Shaping a nanobody against replication factor A protein 3

The surface this nanobody covers is built largely from a helical stretch near the target's C-terminus, where greasy side chains lie among charged ones. The target is replication factor A protein 3 from Polyporales fungi.

Target sequence: MSDITSPRVNSARLADHVGRHVRLAGKVLKVAGDAAIVEASDGGNVEVKILGSQAATIKDQYVEIVGQVTEPGVVKMLNCINLGDKLDMAIVDFVVEKWHSPQFSSMF

Starting nanobody: EVQLVESGGGLVQAGGSLRLSCAASGSVFSRNLMGWYRQAPGKQRVVVASISSSGTADYSNSVKGRFTISRDNAKNTVYLQMNSLKPEDTAVYYCWLYIRGSGFYWGQGTQVTVSS

This is the structural model for those sequences.
Amino acid sequence: MSDITSPRVNSARLADHVGRHVRLAGKVLKVAGDAAIVEASDGGNVEVKILGSQAATIKDQYVEIVGQVTEPGVVKMLNCINLGDKLDMAIVDFVVEKWHSPQFSSMF
Amino acid sequence: EVQLVESGGGLVQAGGSLRLSCAASGSVFSRNLMGWYRQAPGKQRVVVASISSSGTADYSNSVKGRFTISRDNAKNTVYLQMNSLKPEDTAVYYCWLYIRGSGFYWGQGTQVTVSS
């Protein structure tokens, strides 16, 4: 139950994960039908593709999207974890970069 | 749900020391990273130090050799020992916590003021 199966990323790291599942925390800027725009922790915008009724699961201003990277800058949403109205993006981005650092990756 | 409560801030003369503490409530037993960031007036937030649940610490260049981060896993508490304080260290210091599988948490901050 405590396993982490998907790495956390920011917008700049999406290109390295095409075809893989990731966790993307960010600020919801817009939700429109089959897509959302999420500003990732590094400030980059990510297009999040949404199937049908899944749009209703995006409820908070800050979310973590669990999804598959289909191309650079685009994530197909599998799940949305609502994080509320406050999230410190500087800390999120720091943790994302530590996650991918060889020096600290084993602690995760 | 996890909550973070900072303490230990205050006013100190340059060259002095302070020790900040941050106690976490709730389930903090999985792999995690705790730390401190600070924000000076008119400046961006910057990470000061971090420490993993296994004890691996990292520091910003501006505080290396002067600050020491440590943790007591039995008490779910992280500490920041700040020595040789400079007026440039004046800021609000925020505790933060990342729990693998749960997410991010941060405190309300504690003021540190270093007078010349």

Every structure and binding verdict here comes from computation, not experiment. Residues are numbered sequentially along each chain, without an antibody numbering scheme. All changes are to the binder, and each trial modifies the best design so far, called the reference.

At the start, the binder's framework residues Tyr37 and Arg45 engage target Asp88, while Trp96, in the binder's CDR3 loop, lies against target Ile91, Phe94 and Val95.

Problem 1. Compare the L33N, R100P variant with the reference: which is predicted to bind more tightly?

Solution. The reference. Its Leu33, in CDR1, rests on target Lys98, Met107 and Phe108, and its Arg100, in CDR3, touches target Phe108 and hydrogen-bonds to that residue's backbone. The variant has no reliable pose, so we can only infer that asparagine is too polar for this patch, or that proline constrains the loop.

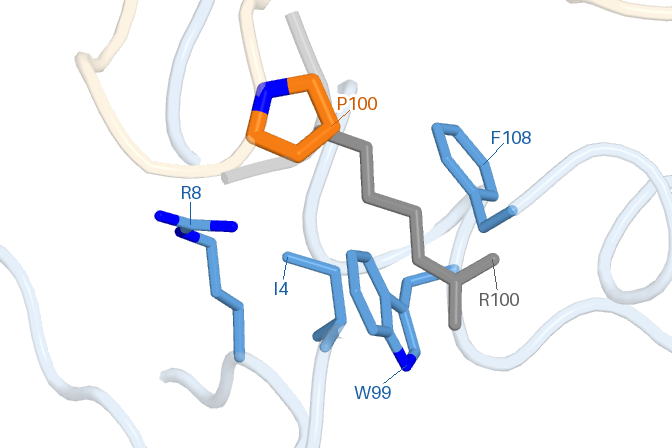
R100P overlaid on the reference's pose near target Arg8, Trp99 and Phe108, with the old side chain gray, the new one orange and target residues blue. In every panel, a dashed line is a polar contact in that particular model; the text follows the consensus of the predictions, so the two can differ.

Problem 2. With R31Q, L33E and D58V, is the binder predicted to hold on as well as before?

Solution. No, less well. Binder Arg31, in CDR1, normally leans on target Phe108, and Asp58, in CDR2, forms a salt bridge with target Lys98. The new contacts are uncertain, but valine cannot make that bridge, and glutamate brings charge to a largely oily spot.

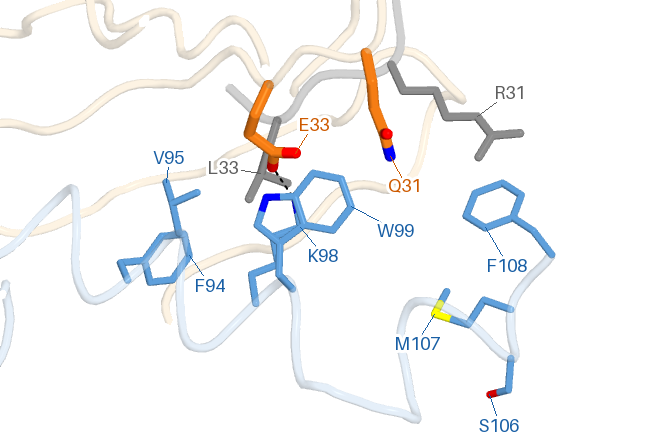
L33E and R31Q near target Lys98, Met107 and Phe108.

Problem 3. What happens to predicted binding if we go with S50N, R100Y and F104I?

Solution. It weakens. In the reference, Ser50 of CDR2 meets target Phe94, and Phe104 of CDR3 covers target Leu87, Val92 and Val95. The variant cannot be placed with confidence. Isoleucine may cover that patch less fully than a ring, though either companion change could be responsible.

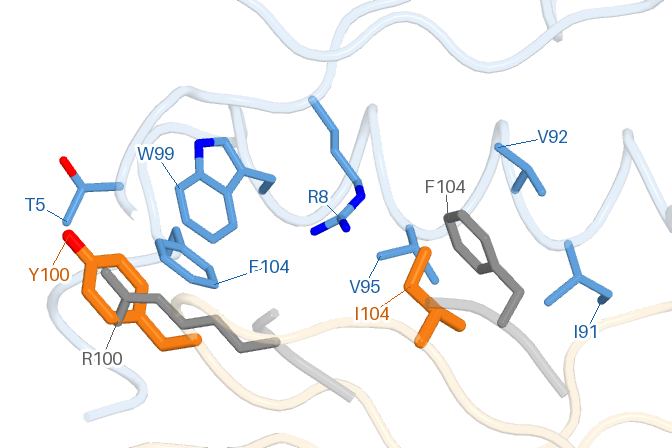
R100Y and F104I near target Arg8, Val92, Val95 and Trp99.

Problem 4. Would you expect S52R, T56N and G101R to loosen the binder's hold?

Solution. Yes, the predicted hold loosens. In the binder's CDR2, Ser52 sits against target Met107 and Thr56 against target Phe104, while Gly101 of CDR3 grazes target Ile4 and Arg8. No dependable pose emerges. Long arginines may crowd these sites, and one could be repelled by target Arg8.

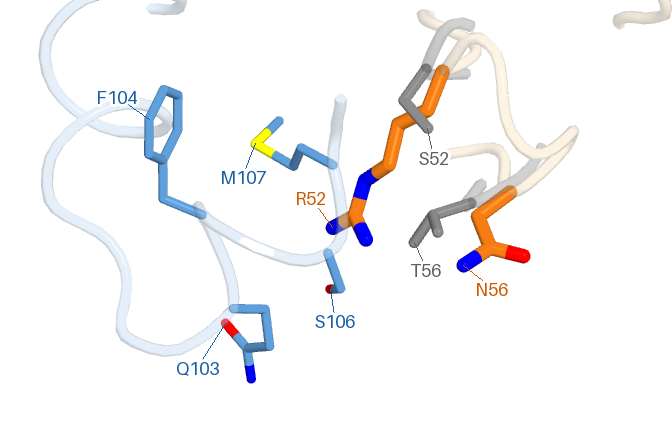
S52R and T56N near target Phe104, Ser106 and Met107.

Problem 5. Estimate whether L33K with Y98F improves, impairs or maintains binding.

Solution. It likely impairs it, by this prediction. Binder Tyr98, in CDR3, hydrogen-bonds to target Arg8 and touches target Val95, Trp99 and Phe108. Phenylalanine lacks the hydroxyl for that bond, and lysine at binder position 33 would bring positive charge toward target Lys98. With the pose unresolved, neither explanation is established.

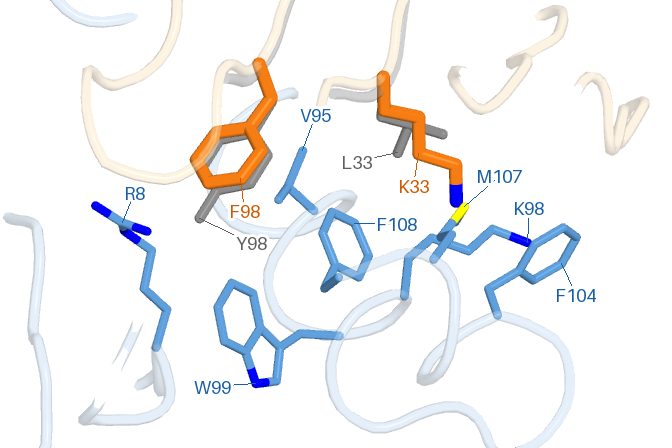
Y98F and L33K overlaid on the reference's pose near target Arg8, Lys98 and Phe108.

Problem 6. Relative to the reference, is the L33Y, S50K variant a tighter or a looser binder in the model?

Solution. Looser, and its placement is uncertain. Lysine puts a long, charged side chain where little Ser50 meets target Phe94. That plausible clash makes it hard to judge tyrosine as a replacement for binder Leu33.

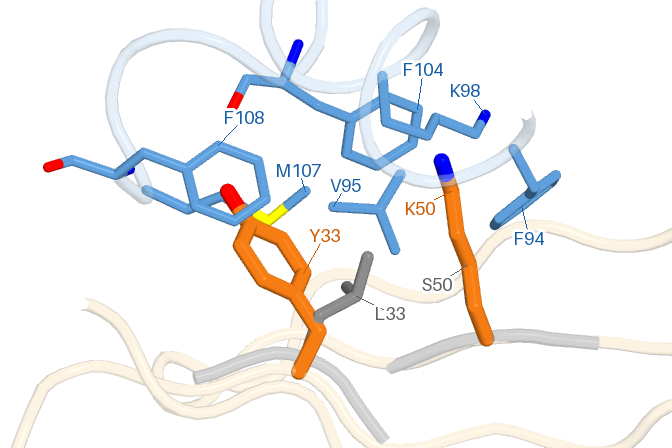
L33Y and S50K overlaid on the reference's pose near target Phe94, Lys98 and Met107.

Problem 7. Which is predicted to bind more tightly, the reference or a variant with S52T, R100I and F104W?

Solution. The variant, which becomes the reference. Binder Thr52 still touches target Met107 and now hydrogen-bonds to its backbone, as does binder Ser54. Binder Ile100 gives up arginine's hydrogen bond but nestles against target Trp99 and Phe108, although binder Tyr98 loses touch with the latter. Binder Trp104 adds target Ile91 to the patch that phenylalanine covered. Fuller nonpolar contact and backbone bonding probably both help.

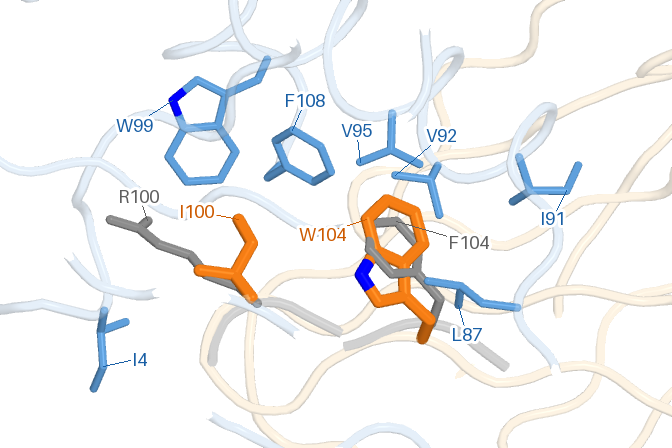
F104W and R100I near target Leu87, Ile91, Trp99 and Phe108.

Problem 8. Does an L33W, Y98L variant hold on as well as this reference in the model?

Solution. Yes, and far better, so both changes carry forward. In the reference, binder Leu33 now reaches only target Phe108, whereas tryptophan also spans Phe94, Val95, Lys98 and Met107. Binder Leu98 simply rests on target Arg8, giving up tyrosine's hydrogen bond to it and contact with target Val95. Meanwhile the backbone of binder Ile100 bonds to target Arg8, and binder Thr56 bonds to the backbone of target Met107. The broad indole seems well suited to this patch, perhaps with leucine making room, but the two changes share the credit.

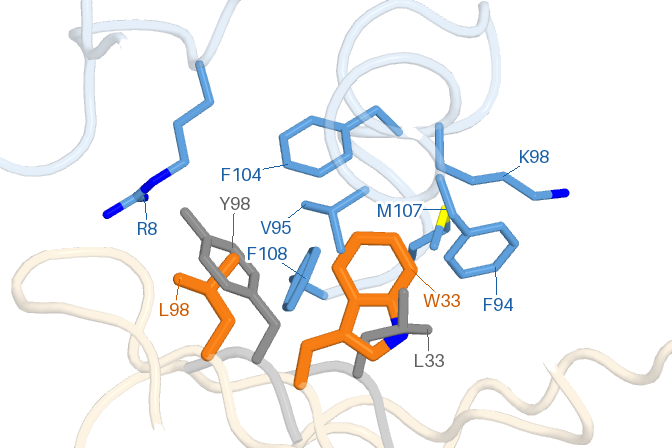
L33W and Y98L near target Arg8, Phe94, Val95 and Met107.

Problem 9. What do S53M and W104Y do to computed binding?

Solution. It gets weaker. Binder Trp104 by now touches target Arg8, Leu83, Leu87, Val92 and Val95, and hydrogen-bonds to target Glu64. Tyrosine keeps only Leu87, Val92 and Val95, suggesting that the larger ring and its NH matter. In CDR2, Ser53 brushes target Phe108, but methionine finds no lasting partner. Binder Tyr37 also loses its bond to target Asp88.

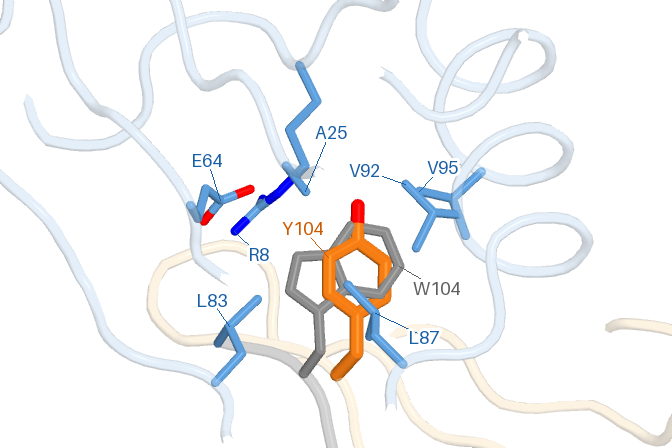
W104Y near target Arg8, Glu64, Leu83 and Leu87.

Problem 10. Would you expect S50R with T52Y to loosen the hold?

Solution. Yes, the predicted loss is large. Binder Ser50 only skims target Phe94, while Thr52 bonds to the backbone of target Met107 and touches Phe108. The variant settles into no trustworthy pose. Every substantial enlargement tried at these positions has come in a weaker design, so space is probably limited.

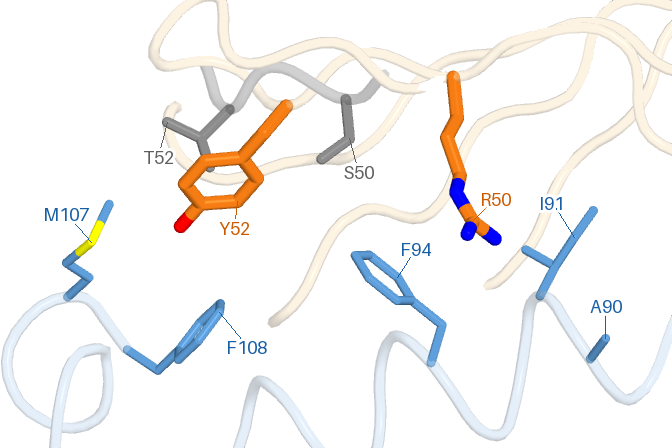
T52Y and S50R near target Phe94, Met107 and Phe108.

Problem 11. Is I100L with G103Q predicted to improve, impair or maintain binding?

Solution. It likely improves it, and this variant becomes the reference. Like isoleucine, binder Leu100 lies against target Trp99 and Phe108, with its backbone bonded to target Arg8. Further along CDR3, Gly103 hardly meets target Arg8, but glutamine reaches Ile81 and Leu83 on a target strand. That added surface is the likelier explanation, though it is not tested alone.

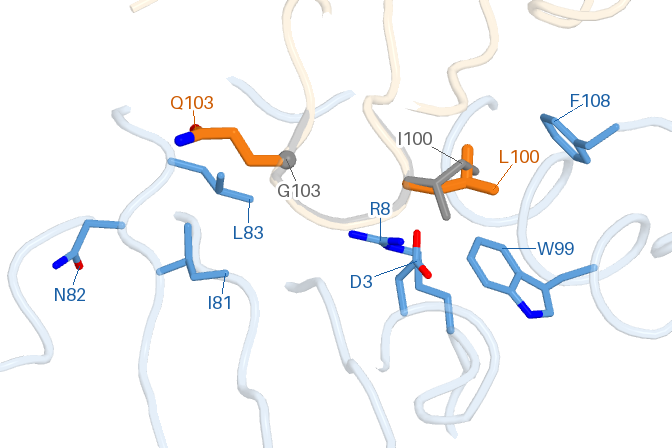
I100L and G103Q near target Ile81, Leu83, Trp99 and Phe108.

Problem 12. Is the R31P, L100I variant a tighter or a looser predicted binder than the reference?

Solution. Tighter, and both changes are kept. Binder Arg31 touches target Phe108, and proline adds target Met1 and Ile4. The restored Ile100 keeps leucine's contacts and also reaches target Met1. The backbone of binder Gly101 loses a bond to target Arg23, but nonpolar contact with the target's N-terminus appears to outweigh that.

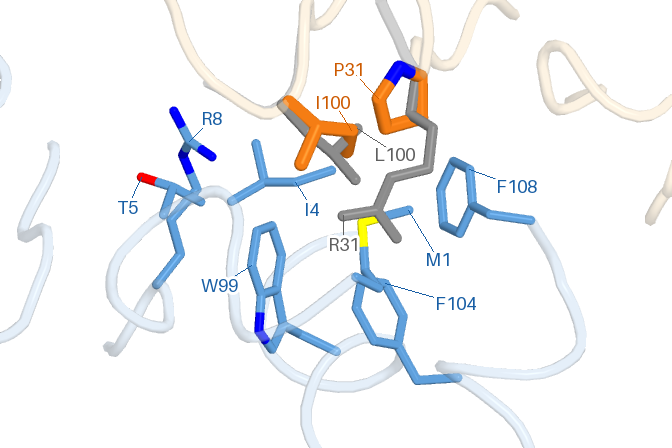
L100I and R31P near target Met1, Ile4 and Phe108.

Problem 13. Compare a D58L, I100D variant with the reference: which should bind more tightly in the model?

Solution. The reference, by a wide margin. Leucine cannot replace binder Asp58 in the salt bridge to target Lys98, and aspartate puts charge where binder Ile100 meets target Met1, Trp99 and Phe108. Both look costly, but no credible pose is available to check.

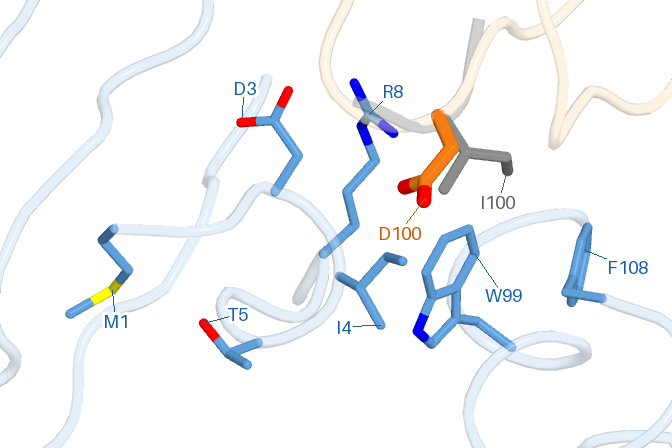
I100D near target Met1, Arg8, Trp99 and Phe108.

Problem 14. With S53A, D58F and G101N, is the predicted hold as good as before?

Solution. No, it is weaker. Binder Phe58 lies against target Phe94, Lys98 and Met107, but the salt bridge is gone. Binder Ala53 loses serine's faint touch on target Phe108. Binder Asn101 bonds to the backbone of target Asp3 and Thr5, where glycine makes only glancing contact nearby, yet binder Pro31 and Ile100 release target Met1. The gains apparently fail to repay the losses.

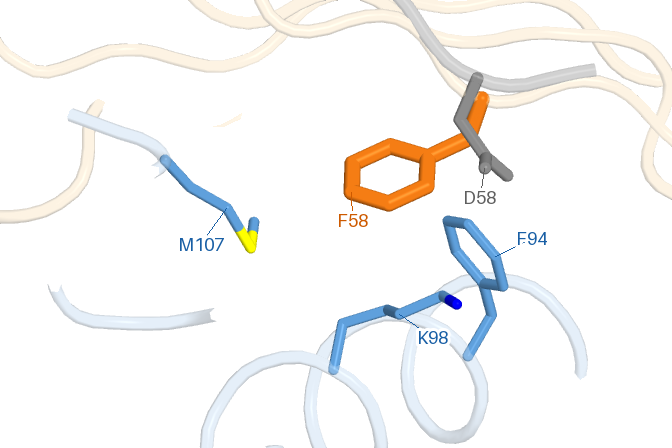
D58F near target Phe94, Lys98 and Met107.

Problem 15. What happens to predicted binding with I99Y and W104H?

Solution. It gets much weaker, and the pose becomes uncertain. Binder Ile99, in CDR3, scarcely touches target Arg8, so tyrosine's role is unclear. Histidine is smaller and more polar than binder Trp104, and probably covers target Leu87, Val92 and Val95 poorly.

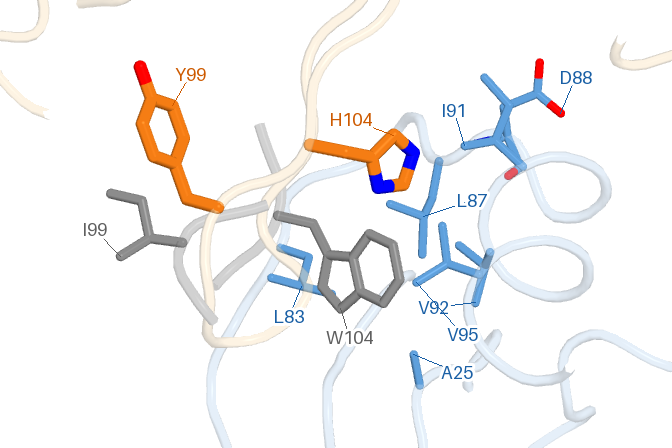
W104H and I99Y near target Leu87, Val92 and Val95.

Problem 16. Would you expect S54A with D58K to loosen the hold?

Solution. Yes, greatly, according to the model. Binder Ala54, in CDR2, still touches target Phe108 but lacks serine's hydroxyl for bonding to the backbone of target Met107. Binder Lys58 rests on target Met107 and turns the attraction to target Lys98 into a likely repulsion. Binder Pro31 and Ile100 also lose target Met1.

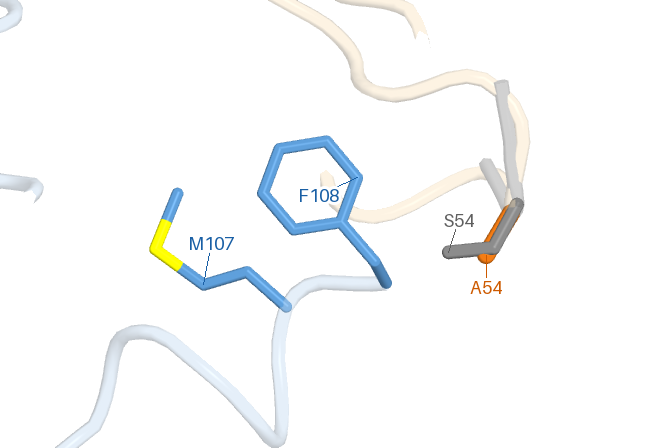
S54A near target Met107 and Phe108.

The best design is the one from trial 12, carrying R31P, L33W, S52T, Y98L, R100I, G103Q and F104W. Its interface is modelled with confidence, and it is predicted to bind far better than the start.

Final nanobody: EVQLVESGGGLVQAGGSLRLSCAASGSVFSPNWMGWYRQAPGKQRVVVASITSSGTADYSNSVKGRFTISRDNAKNTVYLQMNSLKPEDTAVYYCWLLIIGSQWYWGQGTQVTVSS

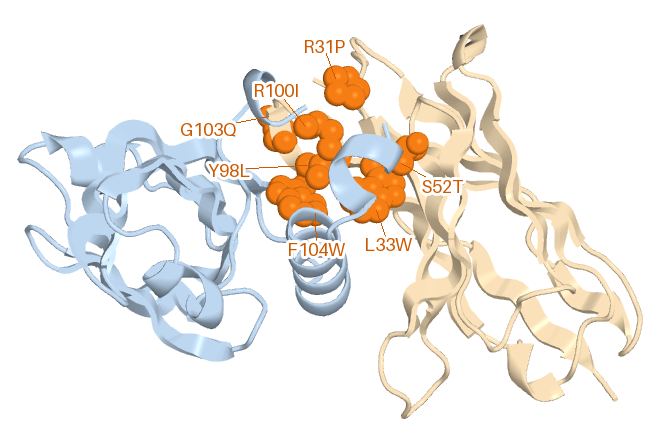
The whole final complex, with the target pale blue, the binder pale orange and side chains that differ from the start as orange spheres.

What does this target want? Since the changes always come in groups, the lessons are inferences. The predictions favor tryptophans at binder positions 33, 96 and 104 across the target's hydrophobic helical face, with Trp104 also bonding to target Glu64. Around them, they favor binder Pro31 and Ile100 against target Met1 and Phe108, Leu98 beside target Arg8, and Gln103 against target Ile81 and Leu83.

They also favor small hydroxyl-bearing residues at binder positions 52, 54 and 56 for the backbone of target Met107, binder Asp58 opposite target Lys98, and the unaltered binder Tyr37 and Arg45 at target Asp88. They disfavor bulk at binder positions 50 and 52, charge at 33 and 100, anything smaller than tryptophan at 104, and giving up the acid at 58.